# Designing a minibinder for a Comamonas FimV family protein

The target is a FimV family protein from Comamonas, possibly a single domain of it.

Target sequence: MHRWKLSALAAAAFVSVALAPTDAAALALGPIRIQSALGENLRAEIAIPQITAAEMNSLSVQIAAPEVFRAQGMDYSSAARSVQVSLQRNPDGTASLRLSSNTPINEPFVDLVIDSQWSTGNLVRTYTLLLDPPASQRRTAPAPT

Starting binder, 68 residues: PRYYLEVQTRRGPVYFYFDERGNLLYILAPDGSYPPDLRERLRMYLMRDAMRKERLEYFRRKMRRVPQ

In silico complex, binder last:
Amino acid sequence: MHRWKLSALAAAAFVSVALAPTDAAALALGPIRIQSALGENLRAEIAIPQITAAEMNSLSVQIAAPEVFRAQGMDYSSAARSVQVSLQRNPDGTASLRLSSNTPINEPFVDLVIDSQWSTGNLVRTYTLLLDPPASQRRTAPAPT
Amino acid sequence: PRYYLEVQTRRGPVYFYFDERGNLLYILAPDGSYPPDLRERLRMYLMRDAMRKERLEYFRRKMRRVPQ
């Protein structure tokens, strides 16, 4: 009986292959470098290790809409609402995204969903951040054992 | 491990690994090492039982299946 369903599954598999477009745009958002601590305004930088001049000139980037957060299983927190994203051109010709917030971030885990578009593609990238305490509050273990 | 979550820290990414029930098994850096001082950092986030349960549900929504 399941072999007759294989002809239907073969048709579904064919449709799946047809629905797998090559949206392998060269642009990808790389690692995030967190520069701020818990209780500070957010400061972070996302690398864009491979970007063409055409992509850089057409790139639009922002924090995603709340429904996109929900689709990713992410919380659209007040912290995420306060984050601004701007494109930065580095002196070496590469690019990065500067993330900053207008309020201190007091939650240790922060979800960010970055929505980006350029002339030939688009990308949604998620980051779950763990913010460290400020360095001035850091304690080394005393006499261990 | 069955599921994982990539978490970004000031020292770079770390990976939380979970069993099929969603229990946290271990946390590794990309080179396979255990990140130093991570226990102390996590202690401040898992302070009360109610907050701990809420935090576990938070991770469940985001964790991904480990590739076969």

All structures and binding outcomes here are computational predictions, and none has been measured.

## Round 1: Y45F

Y45, in the binder's first helix, rests against target P108, F109 and L130 and hydrogen-bonds to the L131 backbone. Would swapping the baseline (the best design so far) for Y45F improve predicted binding?

No, it is a predicted setback. Phenylalanine keeps P108 and F109 but loses L130 and the hydrogen bond, which suggests that the tyrosine hydroxyl helps seat the ring.

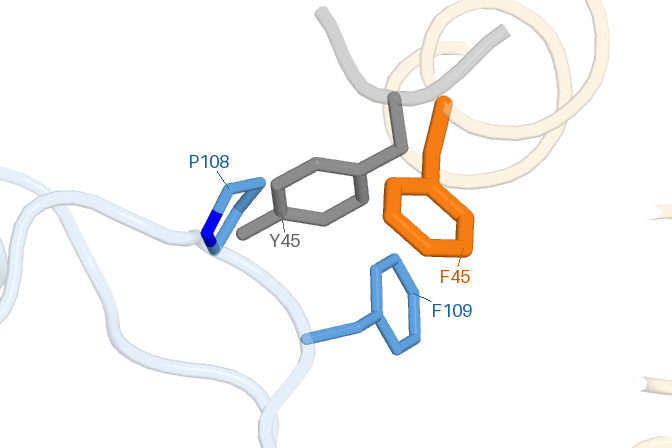
Y45F overlaid near target P108 and F109, with the old side chain gray, the new one orange and target residues blue. Each close-up shows one of several predicted models, with close polar atoms joined by dashes; a bond that most other predictions lack is treated as absent in the text.

## Round 2: L38I+Y45V

In the same helix, binder L38 grazes target L130, while Y45 spans P108, F109, L130 and L131. Is L38I+Y45V predicted to outperform the baseline?

No, it underperforms badly, with no reliable bound arrangement. Valine probably cannot cover the surface tyrosine does, and both new residues are β-branched, which suits helices poorly. Their effects cannot be separated.

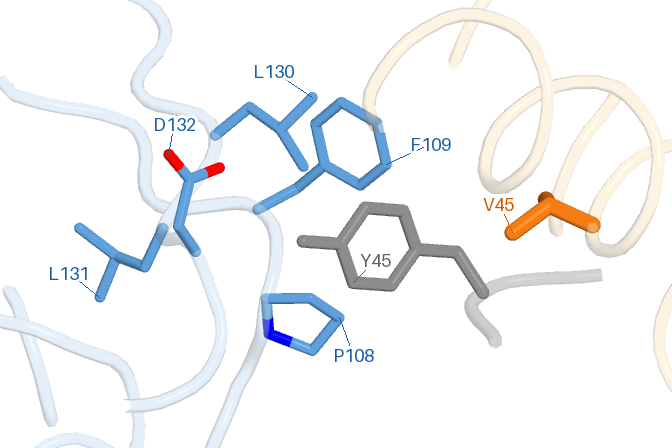
Y45V overlaid on the earlier pose, near target P108, F109 and L130–D132.

## Round 3: E6V+Y58F

E6, in the binder's first strand, brushes target R125 and T128. Y58, in its second helix, contacts target D75 and F109 and hydrogen-bonds to D111. Does E6V+Y58F undermine the baseline's predicted binding?

Yes, severely, and the model cannot place the binder with confidence. Each change removes a polar group near a charged target residue, so either could be responsible.

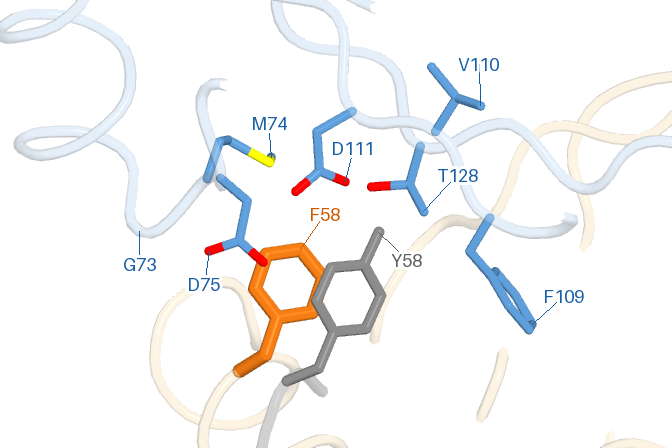
Y58F overlaid on the earlier pose, near target D75, F109 and D111.

## Round 4: E6L+R64M

Binder E6 lightly touches target R125 and T128, and R64, in a loop after the second helix, just reaches target Q72. On predicted binding, is E6L+R64M one to keep or toss?

Toss it: the prediction is much worse, with no dependable docking. Hydrophobic side chains may suit these polar edges poorly. Both variants that replace E6 fare badly, but neither tests it alone.

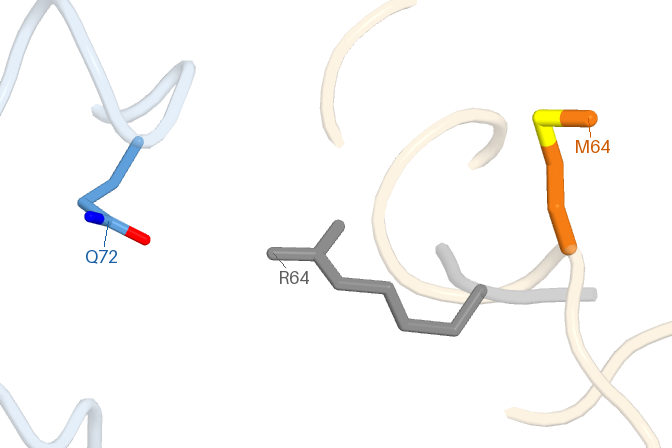
R64M beside target Q72.

## Round 5: R39E

R39, in the binder's first helix, has no lasting contact with the target. Which is predicted to bind more tightly, R39E or the baseline?

The R39E variant, which becomes the baseline. Glutamate makes no steady contact either, so the interface does not explain the gain. It may ease repulsion within this arginine-rich binder.

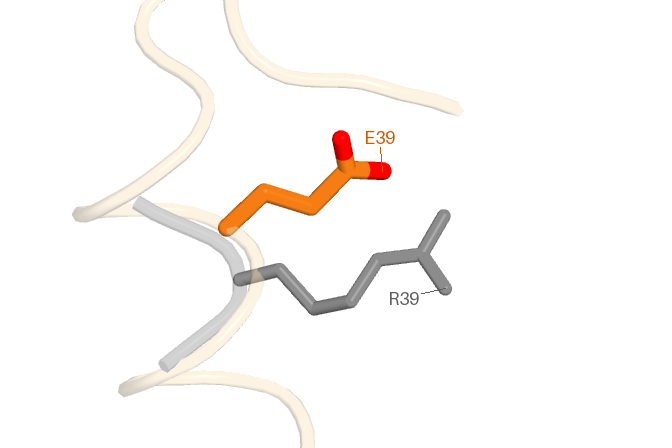
R39E, with no target residue close enough to draw.

## Round 6: T9F+L42W

Binder T9, in the loop after the first strand, skims target I34 and L130. L42, in the first helix, leans on target F109. Would adopting T9F+L42W improve predicted binding?

No, it is a major setback, and no convincing complex emerges. One or both of these bulky rings may crowd the interface.

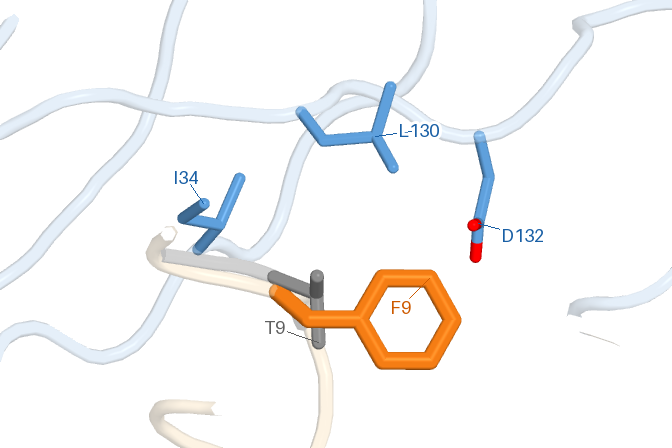
T9F near target I34, L130 and D132.

## Round 7: R61H+K62Y

In the binder's second helix, R61 now only grazes target G73 and D75, while K62 lies against M74 and forms a salt bridge with D111. Does R61H+K62Y outperform the baseline in the model?

No, it falls far short, and its placement is uncertain. Together the changes remove two positive charges beside the target's aspartates, a plausible cause that cannot be assigned to either alone.

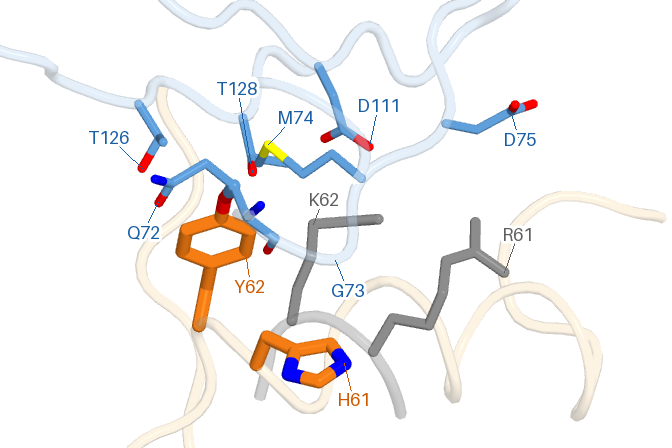
R61H+K62Y near target G73, M74, D75 and D111.

## Round 8: F16R+Y45V

F16, in the binder's second strand, touches target F109. Y45's steady contacts in this baseline are target P108 and F109. Is F16R+Y45V expected to undermine binding?

Yes, heavily, leaving no trustworthy pose. Target F109 loses two aromatic partners at once, and arginine brings charge to a hydrophobic patch. Either change could account for the result.

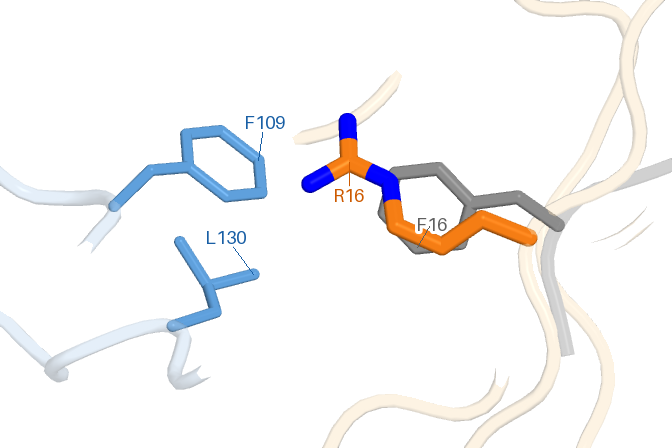
F16R overlaid on the earlier pose, near target F109 and L130.

## Round 9: L42F+Y58R

Binder L42 sits against target F109, while Y58 contacts D75 and F109 and hydrogen-bonds to D111. Should L42F+Y58R be kept or tossed?

Keep it: predicted binding improves, and both changes enter the baseline. F42 preserves the F109 contact with an aromatic ring. R58 gives up F109 and D111 but forms salt bridges with target D75 and E107. Its charge probably suits this acidic region, though this round alone cannot divide the credit.

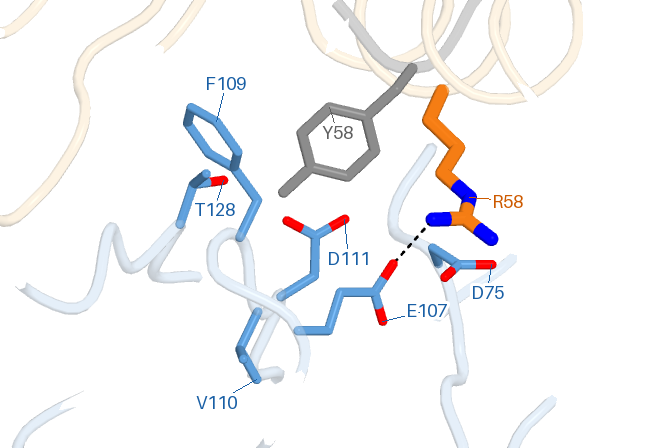
Y58R near target D75, E107, F109 and D111.

## Round 10: R43Y+R48K

Binder R43 is in the first helix and R48 in the loop beyond it, and neither consistently touches the target. Between R43Y+R48K and the baseline, which has the tighter predicted binding?

The variant does, and both changes carry forward. Neither new residue makes a steady target contact, so the reason is unclear.

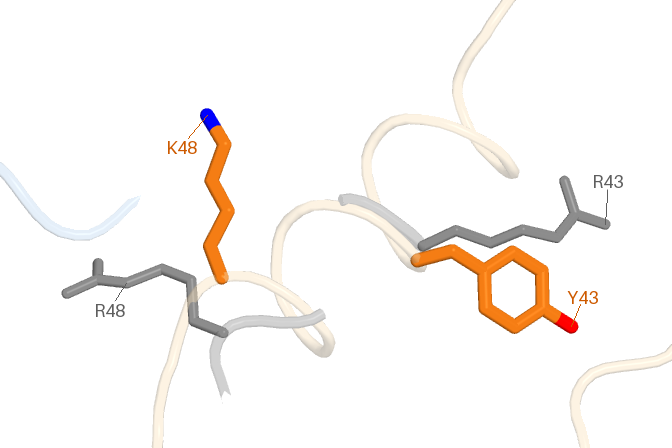
R43Y+R48K, with no target residue close enough to draw.

## Round 11: R41K

R41, in the binder's first helix, forms a salt bridge with target D132 and a hydrogen bond to the L131 backbone. Would switching to R41K improve predicted binding?

No, it is a step back. Lysine retains the salt bridge but loses the hydrogen bond. Arginine's longer, forked side chain can apparently serve both partners, so charge alone does not replace it.

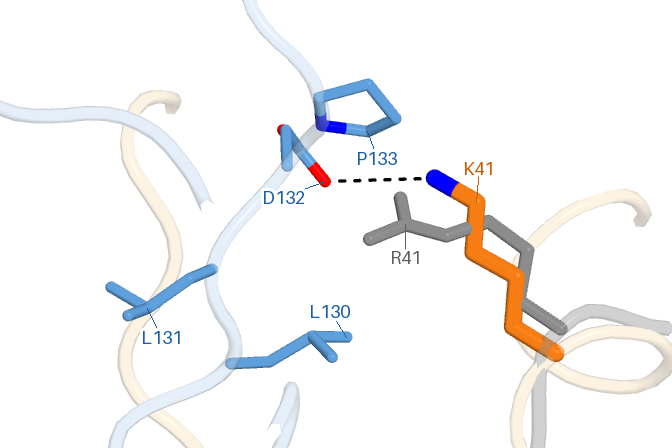
R41K near target L130, L131, D132 and P133.

## Round 12: F42H

Binder F42, in the first helix, nestles against target F109. Is F42H predicted to outperform the baseline?

No, it underperforms by a wide margin, and the model finds no credible binding position. Histidine is aromatic but much more polar. Since leucine and phenylalanine both support the complex, hydrophobic character seems to matter more here than having a ring.

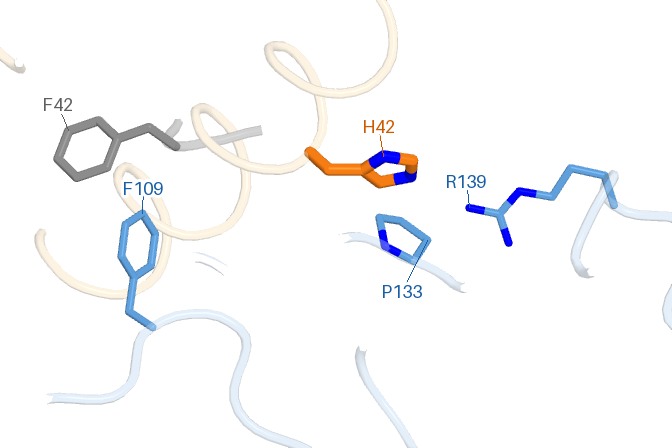
F42H overlaid on the earlier pose, near target F109, P133 and R139.

## Round 13: R58Y

R58, in the binder's second helix, lies against target D75 and forms a salt bridge with it. Does restoring tyrosine with R58Y undermine predicted binding?

Yes, it does. Y58 touches D75, F109 and D111 and recovers its hydrogen bond to D111, while binder R41 and K62 add contacts with target D132 and T128, respectively. The salt bridge appears to be worth more than this broader contact. With F42 held constant, this round supports arginine's own contribution in round 9.

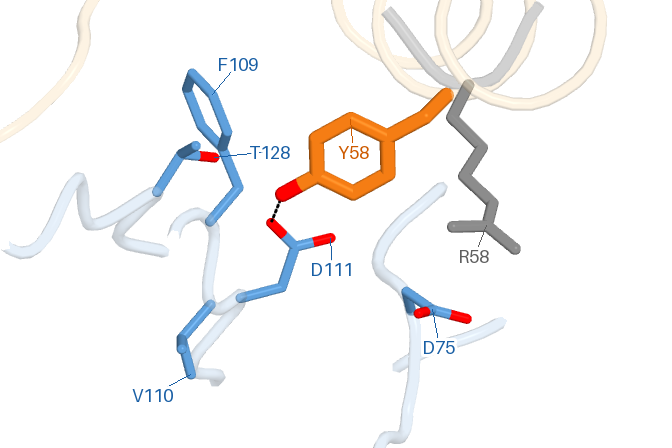
R58Y overlaid near target D75, F109 and D111.

## Round 14: L38V+Y45R

In the binder's first helix, L38 makes glancing contact with target L130, and Y45 covers P108 and F109. Going by predicted binding, is L38V+Y45R one to keep or toss?

Toss it, as it fares far worse. The binder takes up a different pose in which neither new residue steadily touches the target. Arginine is probably a poor match for the nonpolar P108–F109 surface, although L38V may contribute.

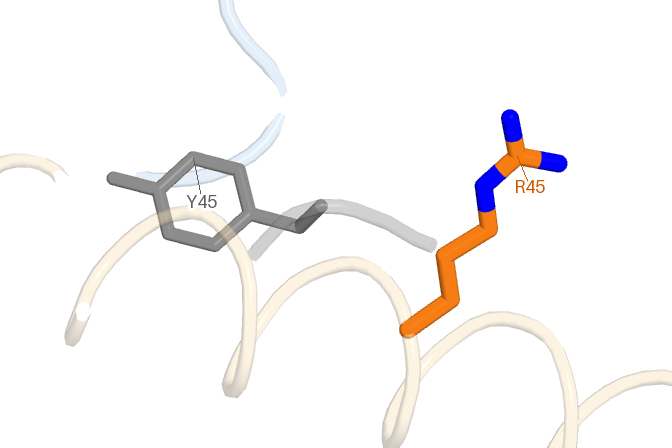
Y45R overlaid in the new pose, with no target residue close enough to draw.

## Round 15: K62V

K62, in the binder's second helix, contacts target M74 and forms a salt bridge with D111. Which is expected to bind more tightly, K62V or the baseline?

The baseline. Valine keeps M74 but loses D111. Binder R58 picks up a salt bridge to D111 and contact with F109, and R61 hydrogen-bonds to the target's G73 backbone. These gains apparently cannot replace a lysine that offers both a nonpolar stem and a charged tip.

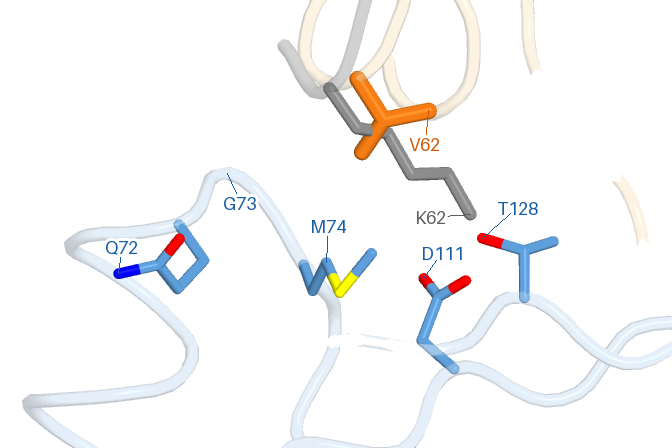
K62V near target G73, M74, D111 and T128.

## Round 16: L5S

L5, in the binder's first strand, makes only faint contact with target T128. Would replacing the baseline with L5S improve predicted binding?

No, it is a large setback. Serine has no steady target contact, the pose shifts, and binder R61 loses target G73. So light a contact hardly explains the loss. Leucine may instead support the binder's fold and hold the strand in position.

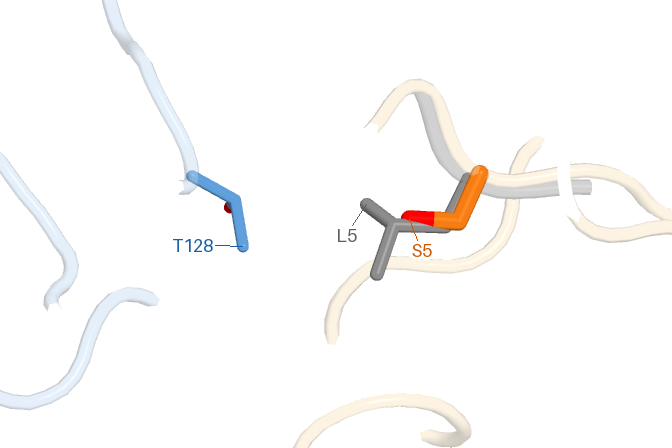
L5S beside target T128.

## Round 17: R55N

R55, in the binder's second helix, forms a salt bridge with target E107. Does R55N outperform the baseline in predicted binding?

No, it underperforms. The shorter, neutral asparagine makes no lasting target contact, and the pose shifts. The salt bridge probably helps position this helix.

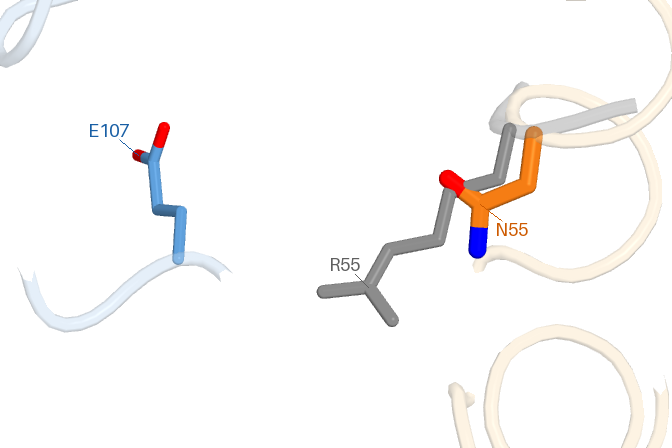
R55N beside target E107.

## Round 18: A50G

A50, in the loop between the binder's helices, has no regular contact with the target. Does A50G undermine the baseline's predicted binding?

No, it builds on it, and the change is kept. Glycine makes no steady contact either. Its backbone freedom might help the helices settle, but the contacts offer no explanation.

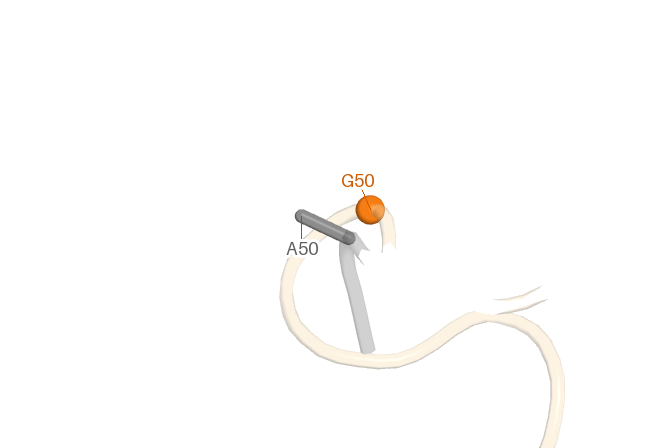
A50G, with no target residue close enough to draw.

## The resulting design

The best design carries R39E+L42F+R43Y+R48K+A50G+Y58R. It is predicted to bind far better than the starting binder, with a confidently modelled interface.

Final sequence: PRYYLEVQTRRGPVYFYFDERGNLLYILAPDGSYPPDLEERFYMYLMKDGMRKERLERFRRKMRRVPQ

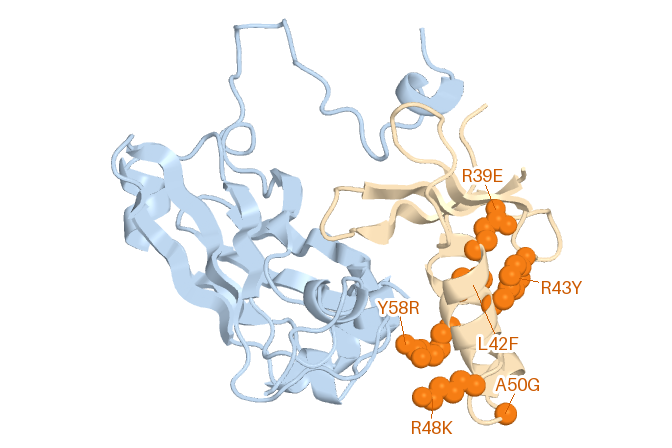
The whole final complex, with the target pale blue, the binder pale orange and the side chains that differ from the start as orange spheres.

## What this target wants from a binder

The predictions favor a binder strand paired with the target's own. Binder Q8 makes backbone hydrogen bonds with target T128 and L130, flanked by contacts from V7 and T9, while R10 hydrogen-bonds to the target's Q35 backbone. Of these binder positions, only T9 is varied, and never alone.

Around target F109, the predictions favor hydrophobic side chains: binder F16, F42, Y45 and F59. Tyrosine does better than phenylalanine at 45, and leucine or phenylalanine suits 42.

Near the target's acidic residues, they favor long, positive side chains: binder R41 for D132, R55 for E107, R58 for D75 and K62 for D111. The R55 bridge is less certain, as it is not among the final model's steady contacts. Positive charge may not suit every edge, since binder R11 sits close to target R138.

The predictions argue against polar replacements facing F109, neutralizing the salt-bridging residues, or shrinking L5 to serine. Paired changes that add bulk at 9 and 42 or make E6 hydrophobic also fare poorly. Finally, four of the six retained changes make no steady target contact, so positions away from the interface deserve attention too.